The target is a bacterial EthD domain-containing protein.

Target sequence: MLGSKPYLLVRASLDPSVMEDFQRWYGEIHLPHMMDIPGIVRAYRTDWTRGGTNWAAFYEFDNEESIQEALASPQARVARLDWERWLPHVSELTVEVYASLSPLPTYHHWN

Starting nanobody, numbered sequentially along its chain: QVQLVESGGGLVQAGGSLRLSCAASGSGIIVIIMGWYRQAPGKQRELVAAIFDSGSIFYGDFVKGRFTISRGNAKNTVYLQMNSLSVEDTAVYYCAAFIRVSSTRWRLYWGQGTQVTVSS

All structures and binding effects described here are computed, and none has been measured.

## Trial 1: Arg105

Glycine in place of Arg105, in the binder's CDR3, is strongly disfavored by the calculation. The arginine lies against Glu96, on a strand of the target, and forms a salt bridge with it. With glycine the model cannot place the binder reliably, so there are no new contacts to compare. Losing the charge pair and loosening the backbone could both contribute. The starting design remains the current lead.

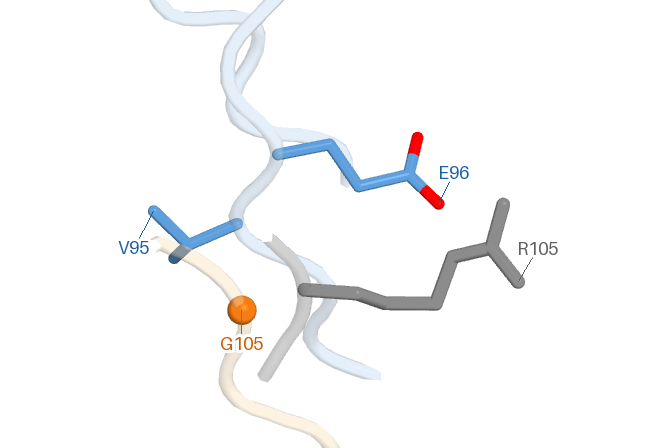
Glycine (orange) in place of Arg105 (gray), with the target's Val95 and Glu96 in blue. The close-ups each come from a single predicted structure, whose polar contacts are dashed; the text counts only contacts that most of the models share.

## Trial 2: Phe98

With asparagine in place of Phe98, also in CDR3, the nanobody is far less likely to bind, by the model. The phenylalanine ring rests on the target's Leu93 and Val95, while the variant yields no dependable structure of the complex. A small polar amide is probably a poor cover for these hydrophobic strand residues. Phe98 stays.

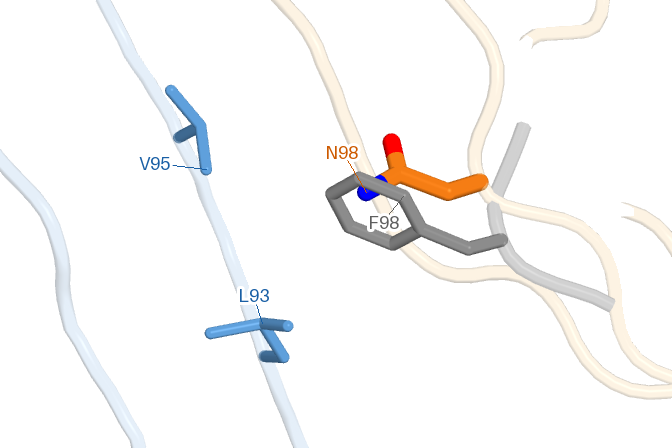
Asparagine in place of Phe98, with the target's Leu93 and Val95.

## Trial 3: Ser54

Aspartate in place of Ser54, in CDR2, is expected to enhance affinity greatly. The serine has no consistent partner, whereas the aspartate meets Arg77 on a target helix and forms a salt bridge. The binder's neighboring Asp53 now pairs with Arg77 too. Farther away, its Tyr37 gains a hydrogen bond to the target's Glu84, and its Leu108 reaches the target's Leu87.

Matching the positive arginine with a negative side chain plausibly anchors CDR2 and helps the rest of the binder settle. This variant becomes the current lead.

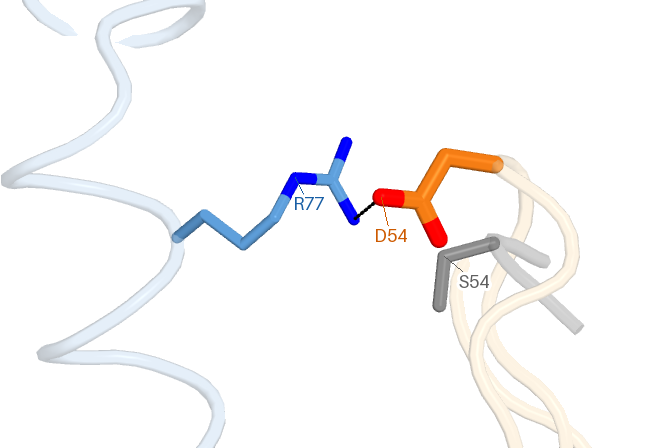
Aspartate in place of Ser54, with the target's Arg77.

## Trial 4: Arg107

Serine in place of Arg107, in CDR3, leaves predicted binding essentially unchanged. Both residues only graze the target's Leu93 and Thr94, which suggests that the long charged side chain contributes little despite its place in a binding loop. The edit is not carried forward.

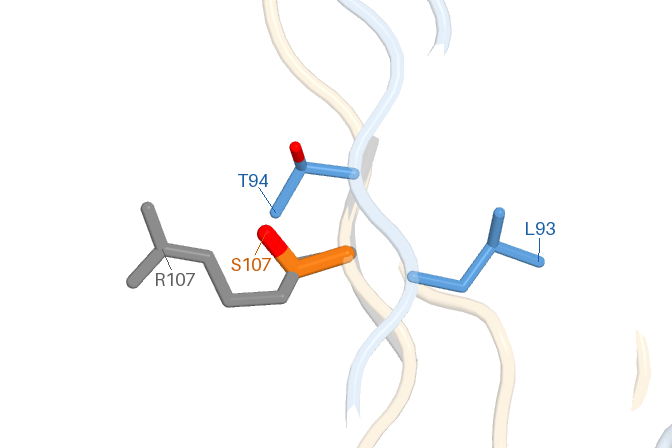
Serine in place of Arg107, with the target's Leu93 and Thr94.

## Trial 5: Leu108

Phenylalanine in place of Leu108, in CDR3, is far inferior by the score. Leucine nestles among the target's Leu87, Val90 and Leu93, and its backbone hydrogen-bonds to that of Leu93. Phenylalanine keeps all of this except the Val90 contact.

Elsewhere, the binder's Asp53 loses its salt bridge to the target's Arg77, and Asp54 fits less closely against that residue. The binder's Tyr37 trades its hydrogen bond to Glu84 for simple contact, and its Ile33 meets the target's Arg80. The rigid ring may fit poorly enough to shift the wider interface. Leu108 is retained.

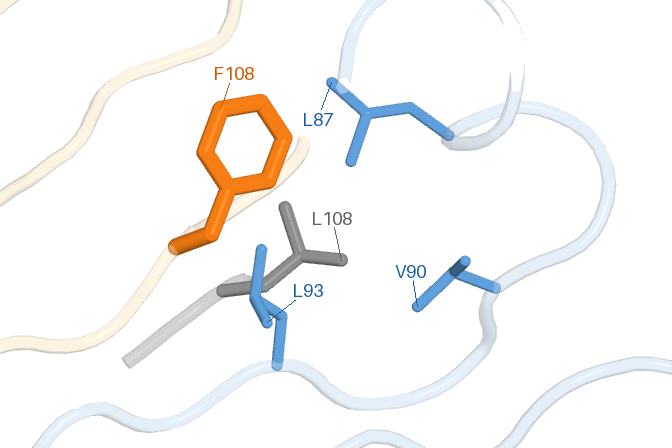
Phenylalanine in place of Leu108, with the target's Leu87, Val90 and Leu93.

## Trial 6: Arg107

Lysine in place of Arg107 is neither favored nor disfavored by the calculation. Lysine preserves the positive charge and settles against the target's Thr94, which arginine only brushes. As with serine, the identity of this side chain seems to matter little, and the current lead keeps arginine.

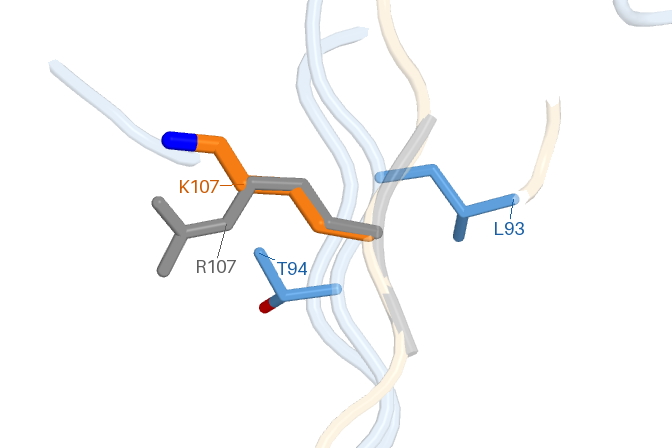
Lysine in place of Arg107, with the target's Leu93 and Thr94.

## Trial 7: Phe52

With asparagine in place of Phe52, in CDR2, the design is about as likely to bind as the current lead, by the model. The ring lies against the target's helical residues Leu81 and Glu84. Asparagine keeps Leu81 and touches Arg77 instead of Glu84, so an aromatic ring appears dispensable here. The edit is set aside.

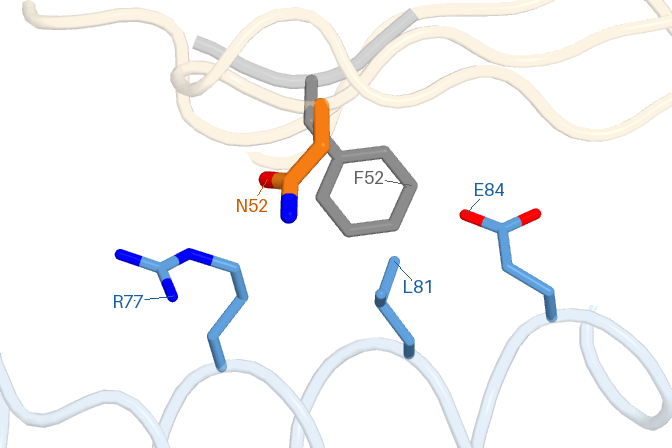
Asparagine in place of Phe52, with the target's Arg77, Leu81 and Glu84.

## Trial 8: Thr104

Valine in place of Thr104, in CDR3, is expected to have little effect on affinity. Either residue leans on the target's Val97 and shares a backbone hydrogen bond with it. Valine has nearly the shape of threonine, with a methyl where the hydroxyl was, so the hydroxyl is probably unimportant. The current lead stands.

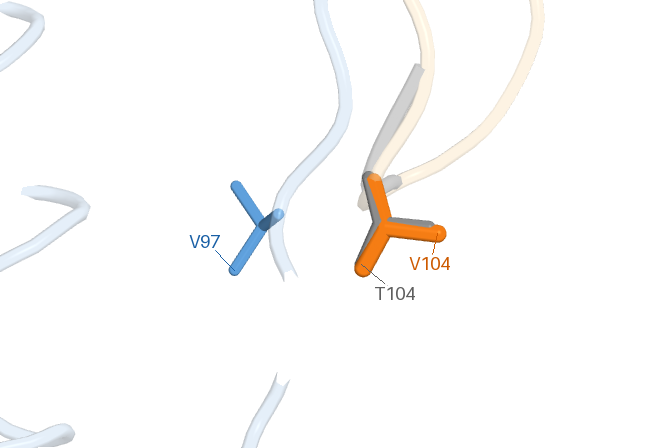
Valine in place of Thr104, with the target's Val97.

## Trial 9: Phe52

Methionine in place of Phe52 is level with the current lead by the score. Like asparagine, it contacts the target's Arg77 and Leu81 and gives up Glu84. Since a polar amide and a flexible hydrophobic chain both match the ring, hydrophobicity alone does not seem to decide the outcome here. Methionine is not adopted.

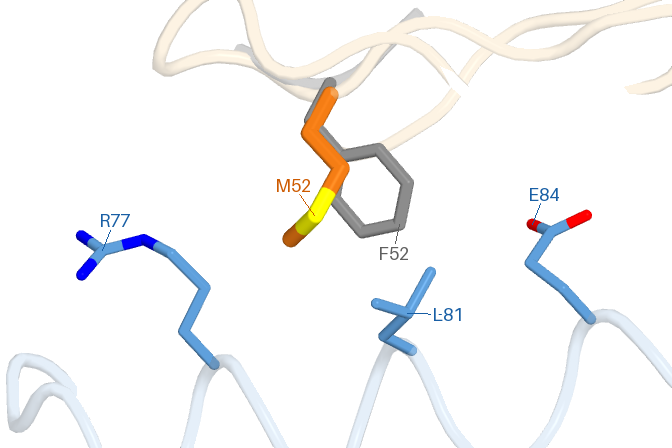
Methionine in place of Phe52, with the target's Arg77, Leu81 and Glu84.

## Trial 10: Asp54

Threonine in place of Asp54, in CDR2, sharply reduces predicted binding. Threonine still touches the target's Arg77 but cannot form a salt bridge. The contacts that arrived with aspartate also disappear: the binder's Asp53 no longer pairs with Arg77, its Tyr37 loses the hydrogen bond to Glu84, and its Leu108 leaves Leu87.

Serine and threonine are both neutral and both fare much worse than aspartate, which points to charge as the useful feature. Asp54 stays.

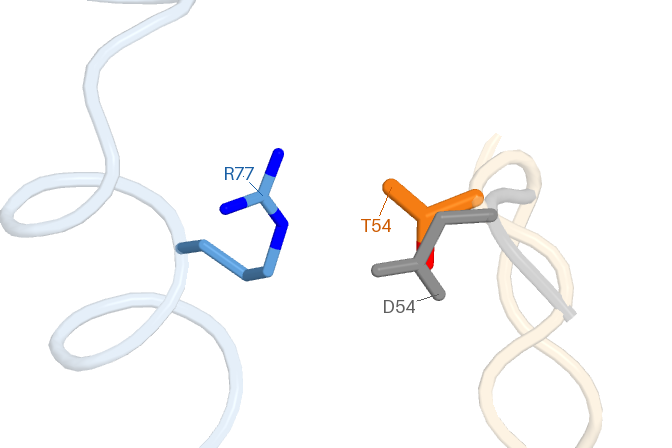
Threonine in place of Asp54, with the target's Arg77.

## Trial 11: Leu108

For lysine in place of Leu108, predicted binding is about the same. The binder, however, sits differently on the target. Leucine's contacts with Leu87, Val90 and Leu93 give way to a hydrogen bond to the backbone of the target's Pro88, along with contact and backbone pairing with Ser91.

These interactions may compensate for those lost, so the tie does not show that lysine suits the original hydrophobic site. The current lead keeps leucine.

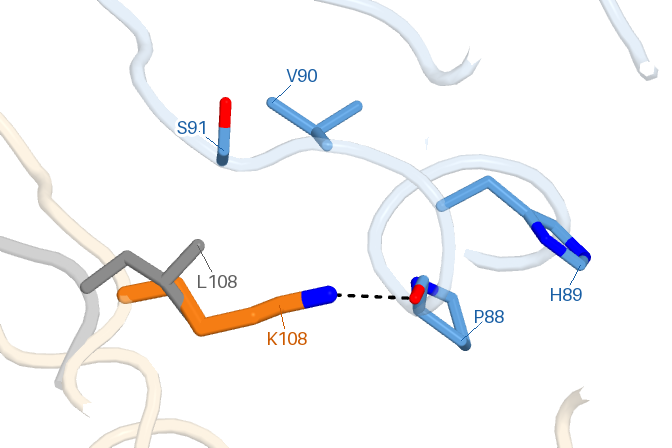
Lysine in place of Leu108, with the old binder superimposed on the new pose and the target's Pro88, His89, Val90 and Ser91 drawn.

## Trial 12: Trp106

Isoleucine in place of Trp106, in CDR3, is expected to reduce affinity substantially. Tryptophan spans the target's helical Leu71 and its strand residues Val95 and Val97. Isoleucine retains only the backbone hydrogen bond to Val95. The binder's Phe98 also loses touch with Val95, while at the target's Arg77 the Asp53 salt bridge and the close fit of Asp54 are lost. Though hydrophobic, isoleucine is probably too small to cover this surface, and the edit is dropped.

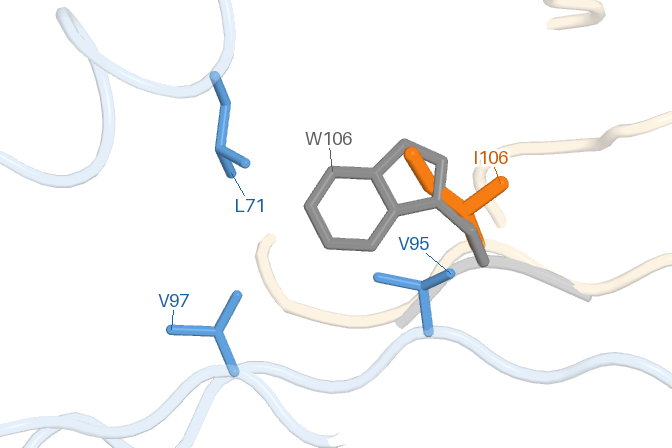
Isoleucine in place of Trp106, with the target's Leu71, Val95 and Val97.

## Trial 13: Phe58

Valine in place of Phe58, in CDR2, makes no clear difference to the calculation. The ring rests against the target's Leu81, which the shorter valine hardly reaches. The salt bridge from the binder's Asp53 to Arg77 goes as well, suggesting that neither interaction is essential. Losing that bridge is therefore unlikely to explain the large drops in other trials by itself. Phe58 is kept.

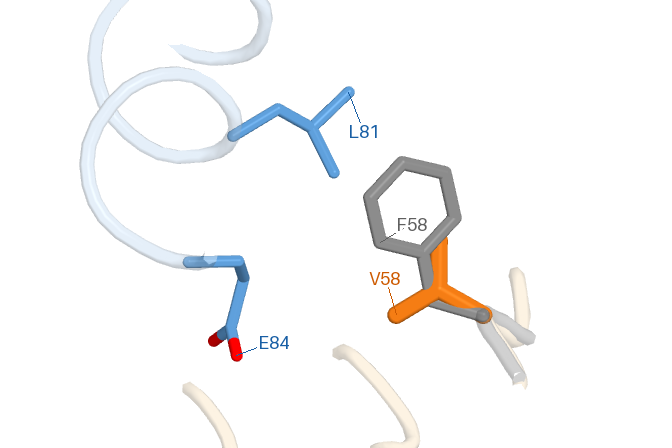
Valine in place of Phe58, with the target's Leu81 and Glu84.

## Trial 14: Trp106

Leucine in place of Trp106 makes the design much less likely to bind, by the model. The backbone hydrogen bond to the target's Val95 again survives, but the packing against Leu71, Val95 and Val97 vanishes, as does the binder's Asp53 bridge to Arg77. Differently branched aliphatic side chains thus fare alike, implying that the breadth of the indole ring is what counts. Tryptophan remains.

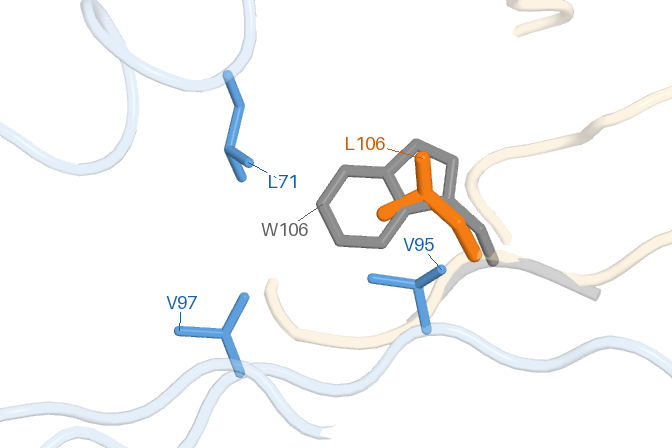
Leucine in place of Trp106, with the target's Leu71, Val95 and Val97.

## Trial 15: Thr104

With isoleucine in place of Thr104, expected affinity holds steady. The contact and backbone hydrogen bond with the target's Val97 persist, as they do with valine. This position seems to work mainly through its backbone, with no benefit from added hydrophobic bulk. The current lead keeps threonine.

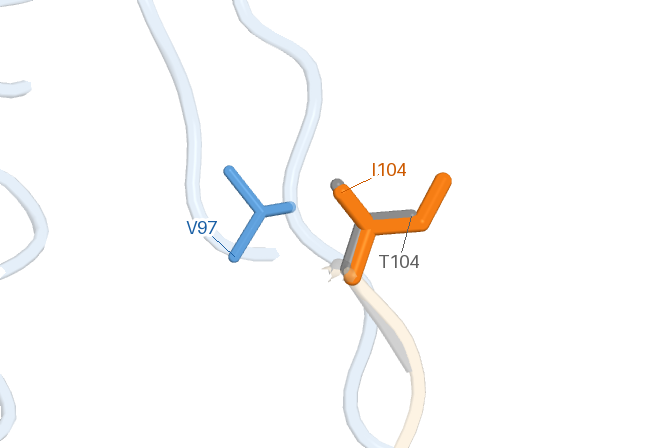
Isoleucine in place of Thr104, with the target's Val97.

## Trial 16: Phe52

Arginine in place of Phe52 improves predicted binding. Arginine maintains the ring's contact with the target's Leu81 and forms a salt bridge with Glu84, which phenylalanine merely lies against. The binder's Ile33, in CDR1, also comes to rest on the target's Leu81, Glu84 and Leu87. In exchange, the binder loses the Tyr37 hydrogen bond to Glu84, the Phe58 contact with Leu81 and the close fit of Asp54 against Arg77, although the Asp54 salt bridge survives.

The neutral residues tried here are roughly equivalent, so the new charge pair is a likely source of the gain, perhaps helped by Ile33. This variant becomes the current lead.

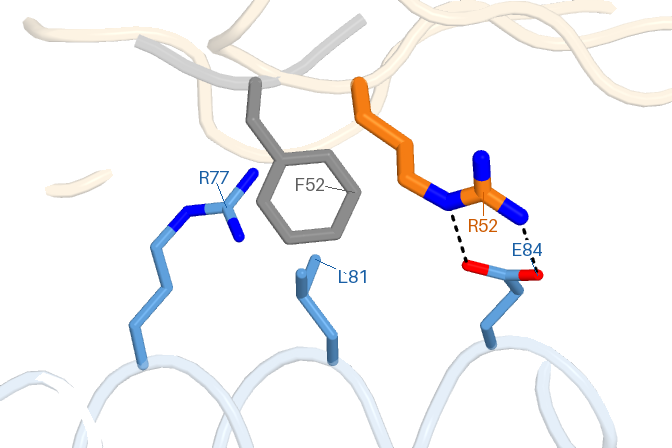
Arginine in place of Phe52, with the target's Arg77, Leu81 and Glu84.

## What the predictions favor

The best design overall carries arginine in place of Phe52 and aspartate in place of Ser54. It is far superior to the starting design by the score, and its interface is modelled with confidence.

Final sequence: QVQLVESGGGLVQAGGSLRLSCAASGSGIIVIIMGWYRQAPGKQRELVAAIRDDGSIFYGDFVKGRFTISRGNAKNTVYLQMNSLSVEDTAVYYCAAFIRVSSTRWRLYWGQGTQVTVSS

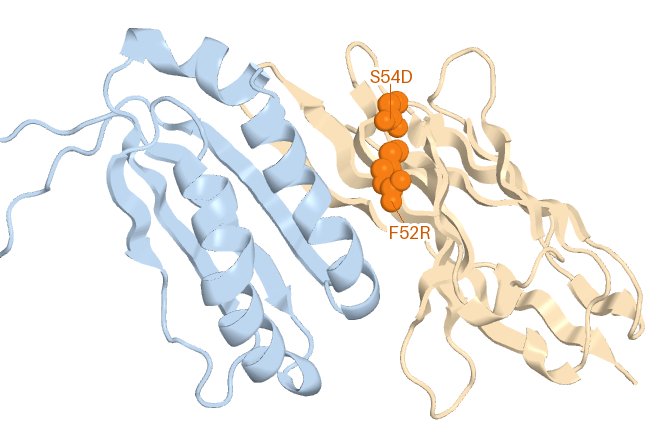
The whole final complex, with the target in pale blue, the binder in pale orange and the edited side chains Arg52 and Asp54 as orange spheres.

Along the target's strand from Leu93 to Val97, the predictions favor a CDR3 that combines backbone pairing, at binder positions 104, 106 and 108, with well-fitted hydrophobic side chains. That means a broad tryptophan at 106 reaching Leu71 and Val95, phenylalanine at 98 on Leu93, and leucine at 108 among Leu87, Val90 and Leu93. Arginine at 105, beside the target's Glu96, is also worth keeping, though it is compared only with glycine.

On the target's helical surface, they favor complementary charges from CDR2: aspartate at 54 for Arg77, and arginine at 52 for Glu84. Binder positions 58, 104 and 107 tolerate the side chains tried without gaining from them.

The edits to avoid, by the model, are a neutral residue at 54, a smaller aliphatic one at 106, a small polar one at 98, glycine at 105 and a bulky ring at 108.